Designing a minibinder against a pentapeptide repeat protein

A phenylalanine in the amino-terminal loop marked the binding site on the target, a pentapeptide repeat-containing protein from Levilactobacillus. All structures and binding effects described here were computed, and none was measured.

Target sequence: MFINDNFYRAELTDVIFKNCTLVNCQLEAASLYRVQLQNCKLVGTTFDHAVFRDVVITDCDLLLDNLNEVKFTSVKIIASRLVEVNCLDSVMIKTQLTRCDLNQADFSGTGLKALDLSTCDFDELRLTANDLRGCHLNTEQAAYFAQQLLGVQLA

Starting binder: SDGLEISYRAEIEEDAAEEKFYFRVWQYDADGNLLLEEPVEEVQDMADVNSQPPAQFAADFEEAYGRPSRHVVRMERYN

The binder's first strand paired with the target's backbone from Asp14 to Lys18, while its fifth strand and the following loop lay along target residues 5 to 15. Binder Phe21 and Val49 covered the phenylalanine, target Phe2. Each variant was made by mutating the best binder so far, called the template.

The first mutation was isoleucine 12 to glutamine. Ile12 had rested against target Val15 and Phe17 and shared backbone hydrogen bonds with target Ile16 and Lys18. The change left predicted affinity far lower. No reliable complex emerged, probably because a polar amide suited this hydrophobic patch poorly.

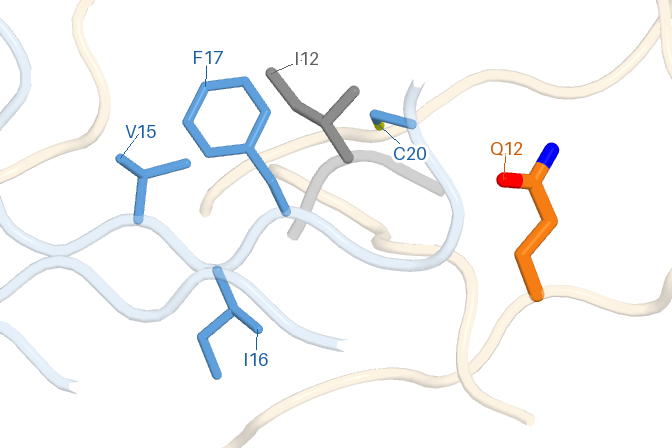
Isoleucine 12 to glutamine, overlaid on the template's pose, with the old side chain gray, the new one orange, and target Val15, Ile16, Phe17 and Cys20 blue. Only one of the repeated predictions is pictured each time, with dashes for its possible hydrogen bonds; only those that persist from model to model count as bonds in the text.

Valine 72 to alanine altered a fifth-strand residue whose backbone bonded to that of target Thr13. The mutant was expected to bind far less avidly than the template, and its placement was uncertain. Valine's beta-branched side chain favors strands and may have kept this one aligned.

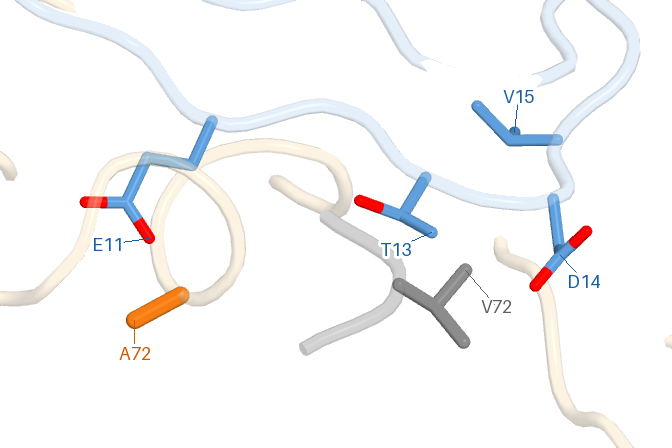
Valine 72 to alanine, overlaid near target Glu11, Thr13, Asp14 and Val15.

Valine 72 to leucine came with tyrosine 8 to phenylalanine and glutamate 11 to glutamine. Binder Tyr8 had grazed target Asp14, and binder Glu11 had formed a salt bridge with target Lys18. The variant was predicted to bind less avidly than the template. It had no dependable pose, and the effects of the three mutations could not be separated.

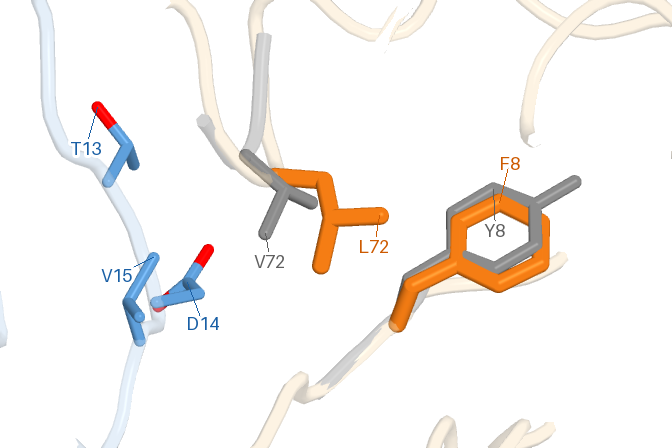
Valine 72 to leucine and tyrosine 8 to phenylalanine, with target Thr13, Asp14 and Val15.

Valine 72 to aspartate was combined with arginine 74 to glutamine and arginine 77 to alanine. Arg74 had paired with the backbone of target Glu11, while Arg77 lay against target Phe7 and formed a salt bridge with target Asp5. Computed affinity fell steeply, and the binding geometry was unresolved. Making the binder more negative beside these target acids was a plausible cause.

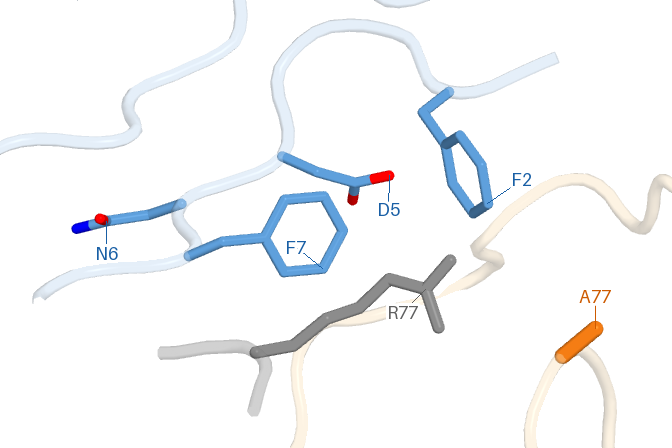
Arginine 77 to alanine, overlaid near target Phe2, Asp5, Asn6 and Phe7.

The next variant carried aspartate 15 to asparagine, phenylalanine 23 to tyrosine and glutamate 76 to aspartate. The first two positions had no lasting target contact, and Glu76 only brushed target Asn6, Phe7 and Tyr8. This mutant was expected to bind far more avidly, and it became the template. Contacts at the mutated positions were unchanged and did not explain the gain. Elsewhere, binder His71 met target Asp14, and binder Val72 settled against target Glu11 and Thr13.

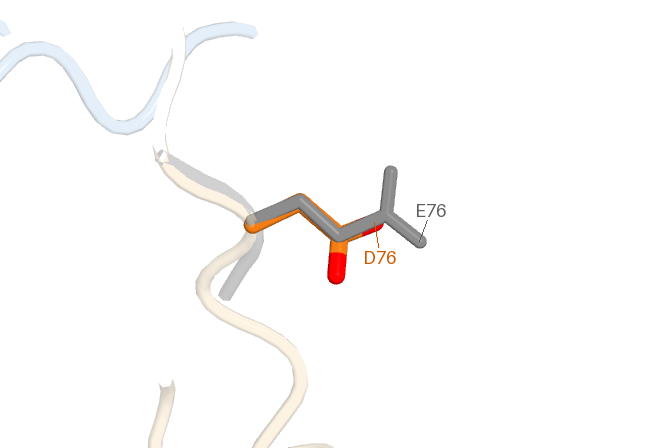
Glutamate 76 to aspartate, with no target residue close enough to draw.

Phenylalanine 21 to tyrosine added a hydroxyl to a second-strand ring that lay against target Phe2. The variant was predicted to bind far more avidly than the template and replaced it. Tyr21 kept the ring contact and hydrogen bonded to the backbone of target Met1, which probably helped secure the target's terminus. Binder Ala55 also reached target Phe2 and Phe7, and binder Glu14 gained a hydrogen bond to target Thr21, although the salt bridge to target Lys18 was lost.

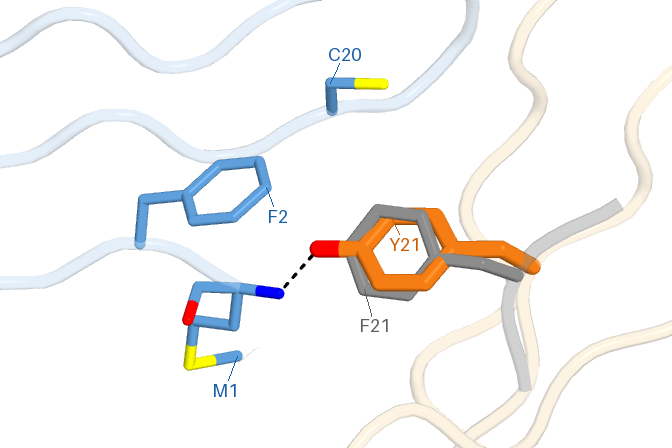
Phenylalanine 21 to tyrosine, with target Met1, Phe2 and Cys20.

Glutamate 5 to arginine reversed a charge at a loop position with no regular target contact. This left modelled affinity far lower. Arg5 found no partner either, but binder Ala10, Glu14 and Asn50 each lost a hydrogen bond to the target, suggesting an indirect effect.

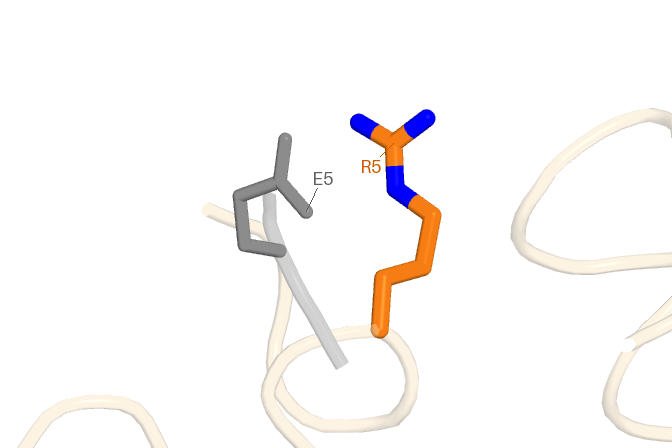
Glutamate 5 to arginine, superimposed, with no target residue nearby.

Serine 69 to valine changed a fifth-strand residue that also lacked a stable target contact. The mutant was expected to bind much less avidly than the template. Val69 stayed clear of the target, while hydrogen bonds to target Met1 and Thr21 disappeared elsewhere. No direct contact explained why.

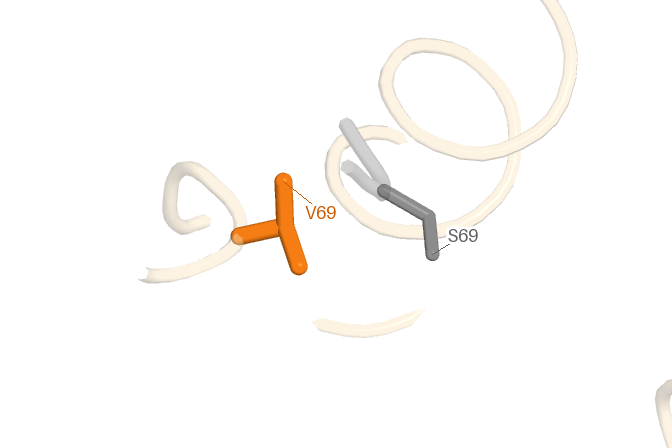
Serine 69 to valine, superimposed, with no target residue nearby.

Alanine 17 to glutamate put a charge at a loop position that had not engaged the target. The variant was predicted to bind far less avidly than the template. Glu17 made no lasting contact, and binder Ala55 parted from target Phe2 and Phe7 for reasons that remained unclear.

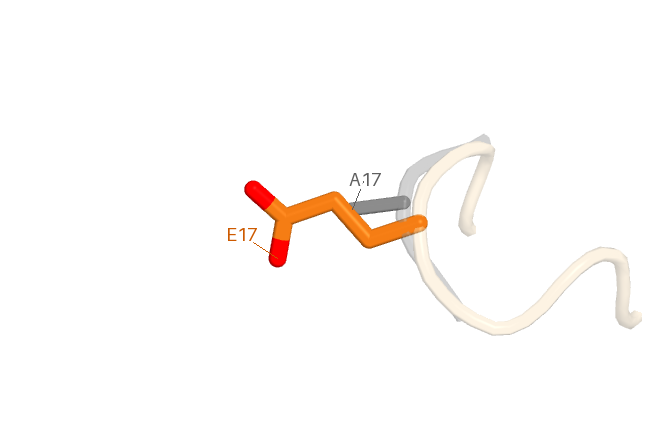
Alanine 17 to glutamate, with no target residue in range.

Alanine 55 to tyrosine, aspartate 76 to valine and tyrosine 78 to histidine were made together. Ala55 had touched target Phe2 and Phe7, Asp76 had skimmed target Asn6 and Phe7, and Tyr78 had lain against target Asn6 and Tyr8. Computed affinity dropped sharply. His78 kept its neighbors and Val76 remained peripheral, but Tyr55 lost its contacts and binder Phe57 left target Phe2. Position 55 may have lacked room for a ring, though no variant tested that alone.

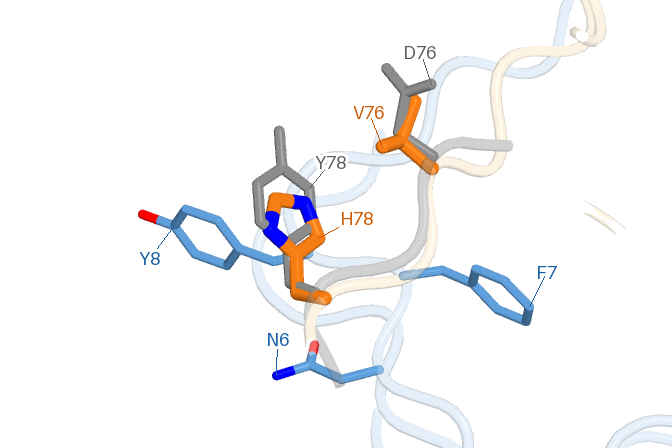
Tyrosine 78 to histidine and aspartate 76 to valine, with target Asn6, Phe7 and Tyr8.

Alanine 10 to tyrosine enlarged a first-strand residue that touched target Val15 and paired with the backbone of target Asp14 and Ile16. The mutant was expected to bind far less avidly than the template. Tyr10 retained those contacts, but binder Tyr21 and Ala55 drew away from target Phe2, as though the added bulk had shifted the binder.

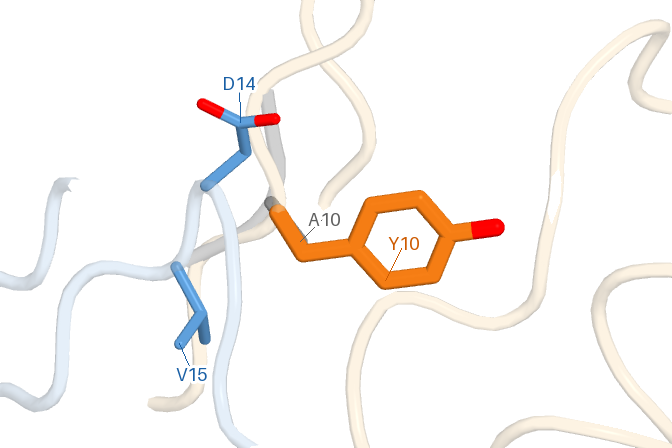
Alanine 10 to tyrosine, with target Asp14 and Val15.

Another variant joined glutamate 14 to aspartate, methionine 75 to leucine and tyrosine 78 to asparagine. Glu14 had hydrogen bonded to target Met1 and Thr21, Met75 had nestled among target Phe2, Phe7 and Leu12, and Tyr78 had covered target Asn6 and Tyr8. It was predicted to bind far less avidly than the template and could not be placed with confidence. All three replacements were shorter, so lost reach was a possible cause.

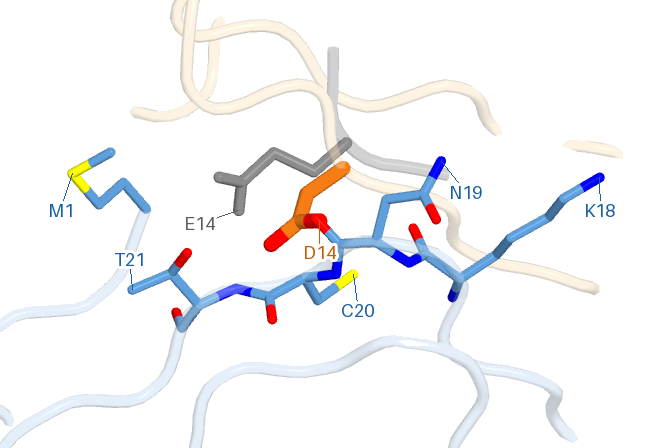
Glutamate 14 to aspartate, overlaid near target Met1 and Lys18 through Thr21.

Glutamate 63 to aspartate shortened a fourth-strand side chain with no persistent target contact. The mutation left predicted affinity higher and was carried into the template. Asp63 also stayed off the target, and the only change in contacts, binder Ala10 leaving target Val15, did not account for the improvement.

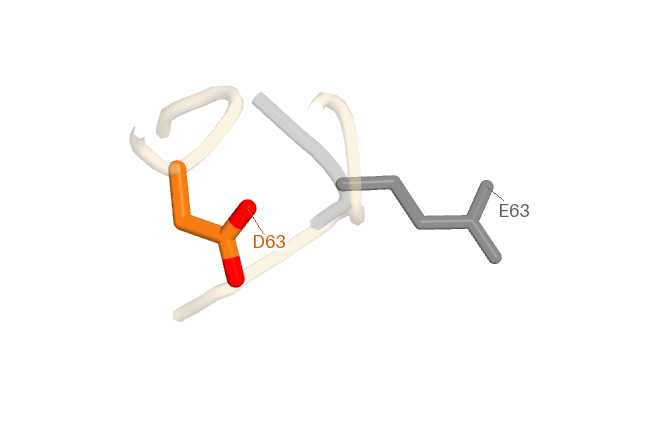
Glutamate 63 to aspartate, superimposed, with no target residue nearby.

Tyrosine 21 to arginine accompanied phenylalanine 57 to proline and arginine 77 to valine. Both rings had touched target Phe2, Tyr21 had bonded to target Met1, and Arg77 had paired with target Asp5. The mutant was expected to bind much less avidly than the template. Arg21 still met target Phe2 but lacked the hydrogen bond, Pro57 lost contact, and Val77 only grazed target residues 8 to 11. Any of these losses, or distortion of the strand by proline, could have contributed.

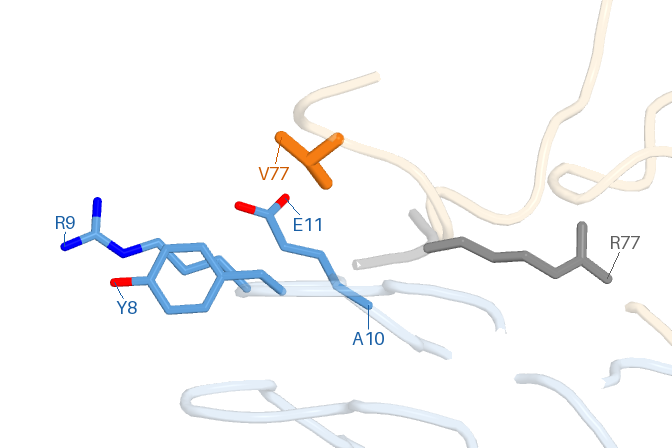
Arginine 77 to valine, superimposed beside target Tyr8, Arg9, Ala10 and Glu11.

Glutamate 11 to arginine reversed the charge of a residue resting on target Ile16 and Lys18. The variant was predicted to bind about as well as the template, which was retained. Arg11 kept both contacts despite the lysine's like charge. New hydrogen bonds from binder Asn79 to target Asp5 and Asn6 may have offset any repulsion.

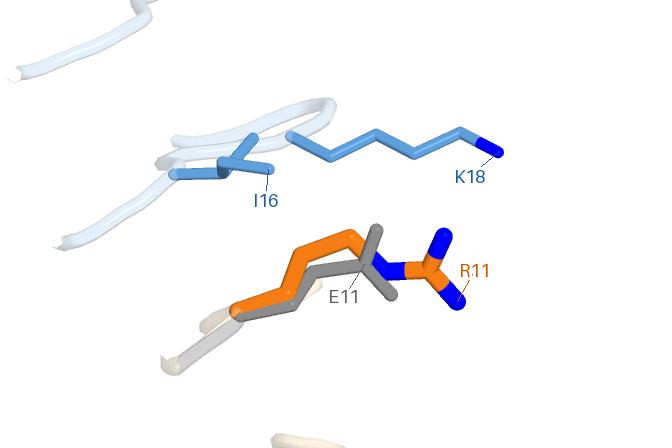
Glutamate 11 to arginine, with target Ile16 and Lys18.

Tyrosine 78 to tryptophan enlarged the ring beside target Asn6 and Tyr8. This left computed affinity about where it was, and the template stood. Trp78 kept both neighbors and traded one hydrogen bond with target Asn6 for one to the backbone of target Tyr8, apparently an even exchange.

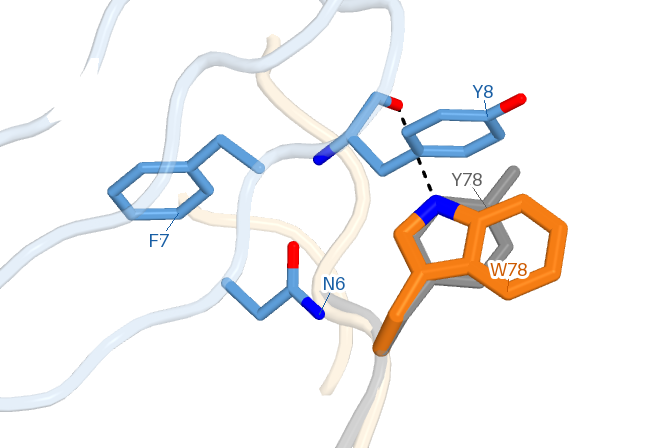
Tyrosine 78 to tryptophan, with target Asn6, Phe7 and Tyr8.

Tyrosine 21 to proline replaced the side chain spanning target Met1 and Phe2. The mutant was expected to bind far less avidly than the template, and no convincing complex formed. Proline offered neither an aromatic ring nor a hydroxyl, and probably disturbed the strand as well.

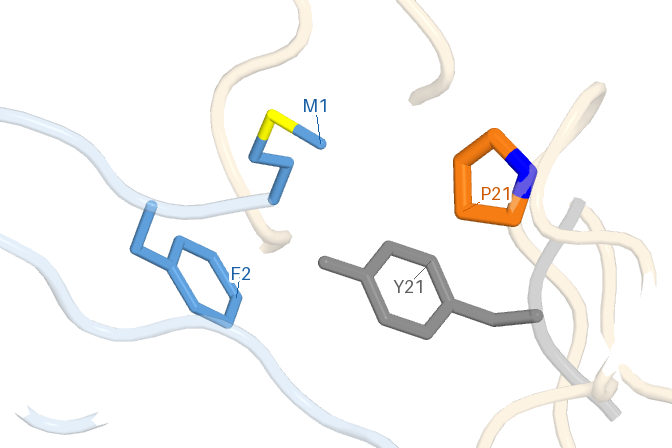
Tyrosine 21 to proline, overlaid near target Met1 and Phe2.

The best design, predicted to bind far more avidly than the start, carried aspartate 15 to asparagine, phenylalanine 21 to tyrosine, phenylalanine 23 to tyrosine, glutamate 63 to aspartate and glutamate 76 to aspartate.

Its sequence: SDGLEISYRAEIEENAAEEKYYYRVWQYDADGNLLLEEPVEEVQDMADVNSQPPAQFAADFEDAYGRPSRHVVRMDRYN

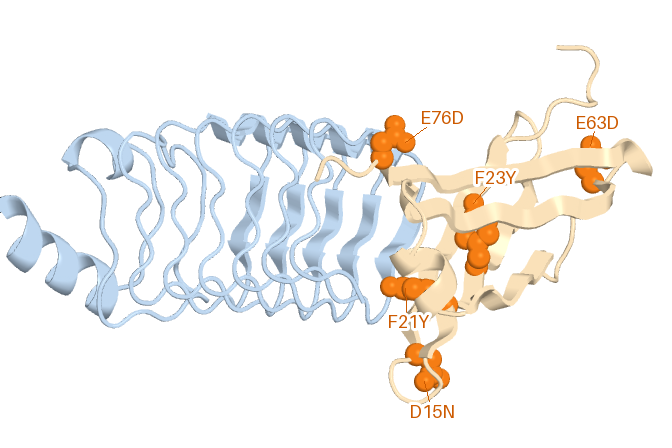
The final complex, with the target pale blue, the binder pale orange and the mutated side chains as orange spheres.

The predictions favored a binder whose residues 10 to 14 paired with the target's backbone, with a small side chain at 10, a hydrophobic one at 12 and a glutamate at 14 reaching target Met1 and Thr21. Tyrosine was preferred at 21, where it engaged both target Phe2 and the backbone of target Met1. Binder Val49, Ala55, Phe57 and Met75 completed the nonpolar cover over target Phe2, and binder Arg77 complemented target Asp5. Binder position 11 accepted either charge, and 78 either tyrosine or tryptophan.

The predictions disfavored bulk at binder position 10, glutamine at 12, proline at 21, and every variant that replaced Val72 or Arg77. Away from the interface they favored Asp63 and the combination of Asn15, Tyr23 and Asp76, but not Arg5, Val69 or Glu17, so a binder position without firm target contacts could not be assumed free to vary.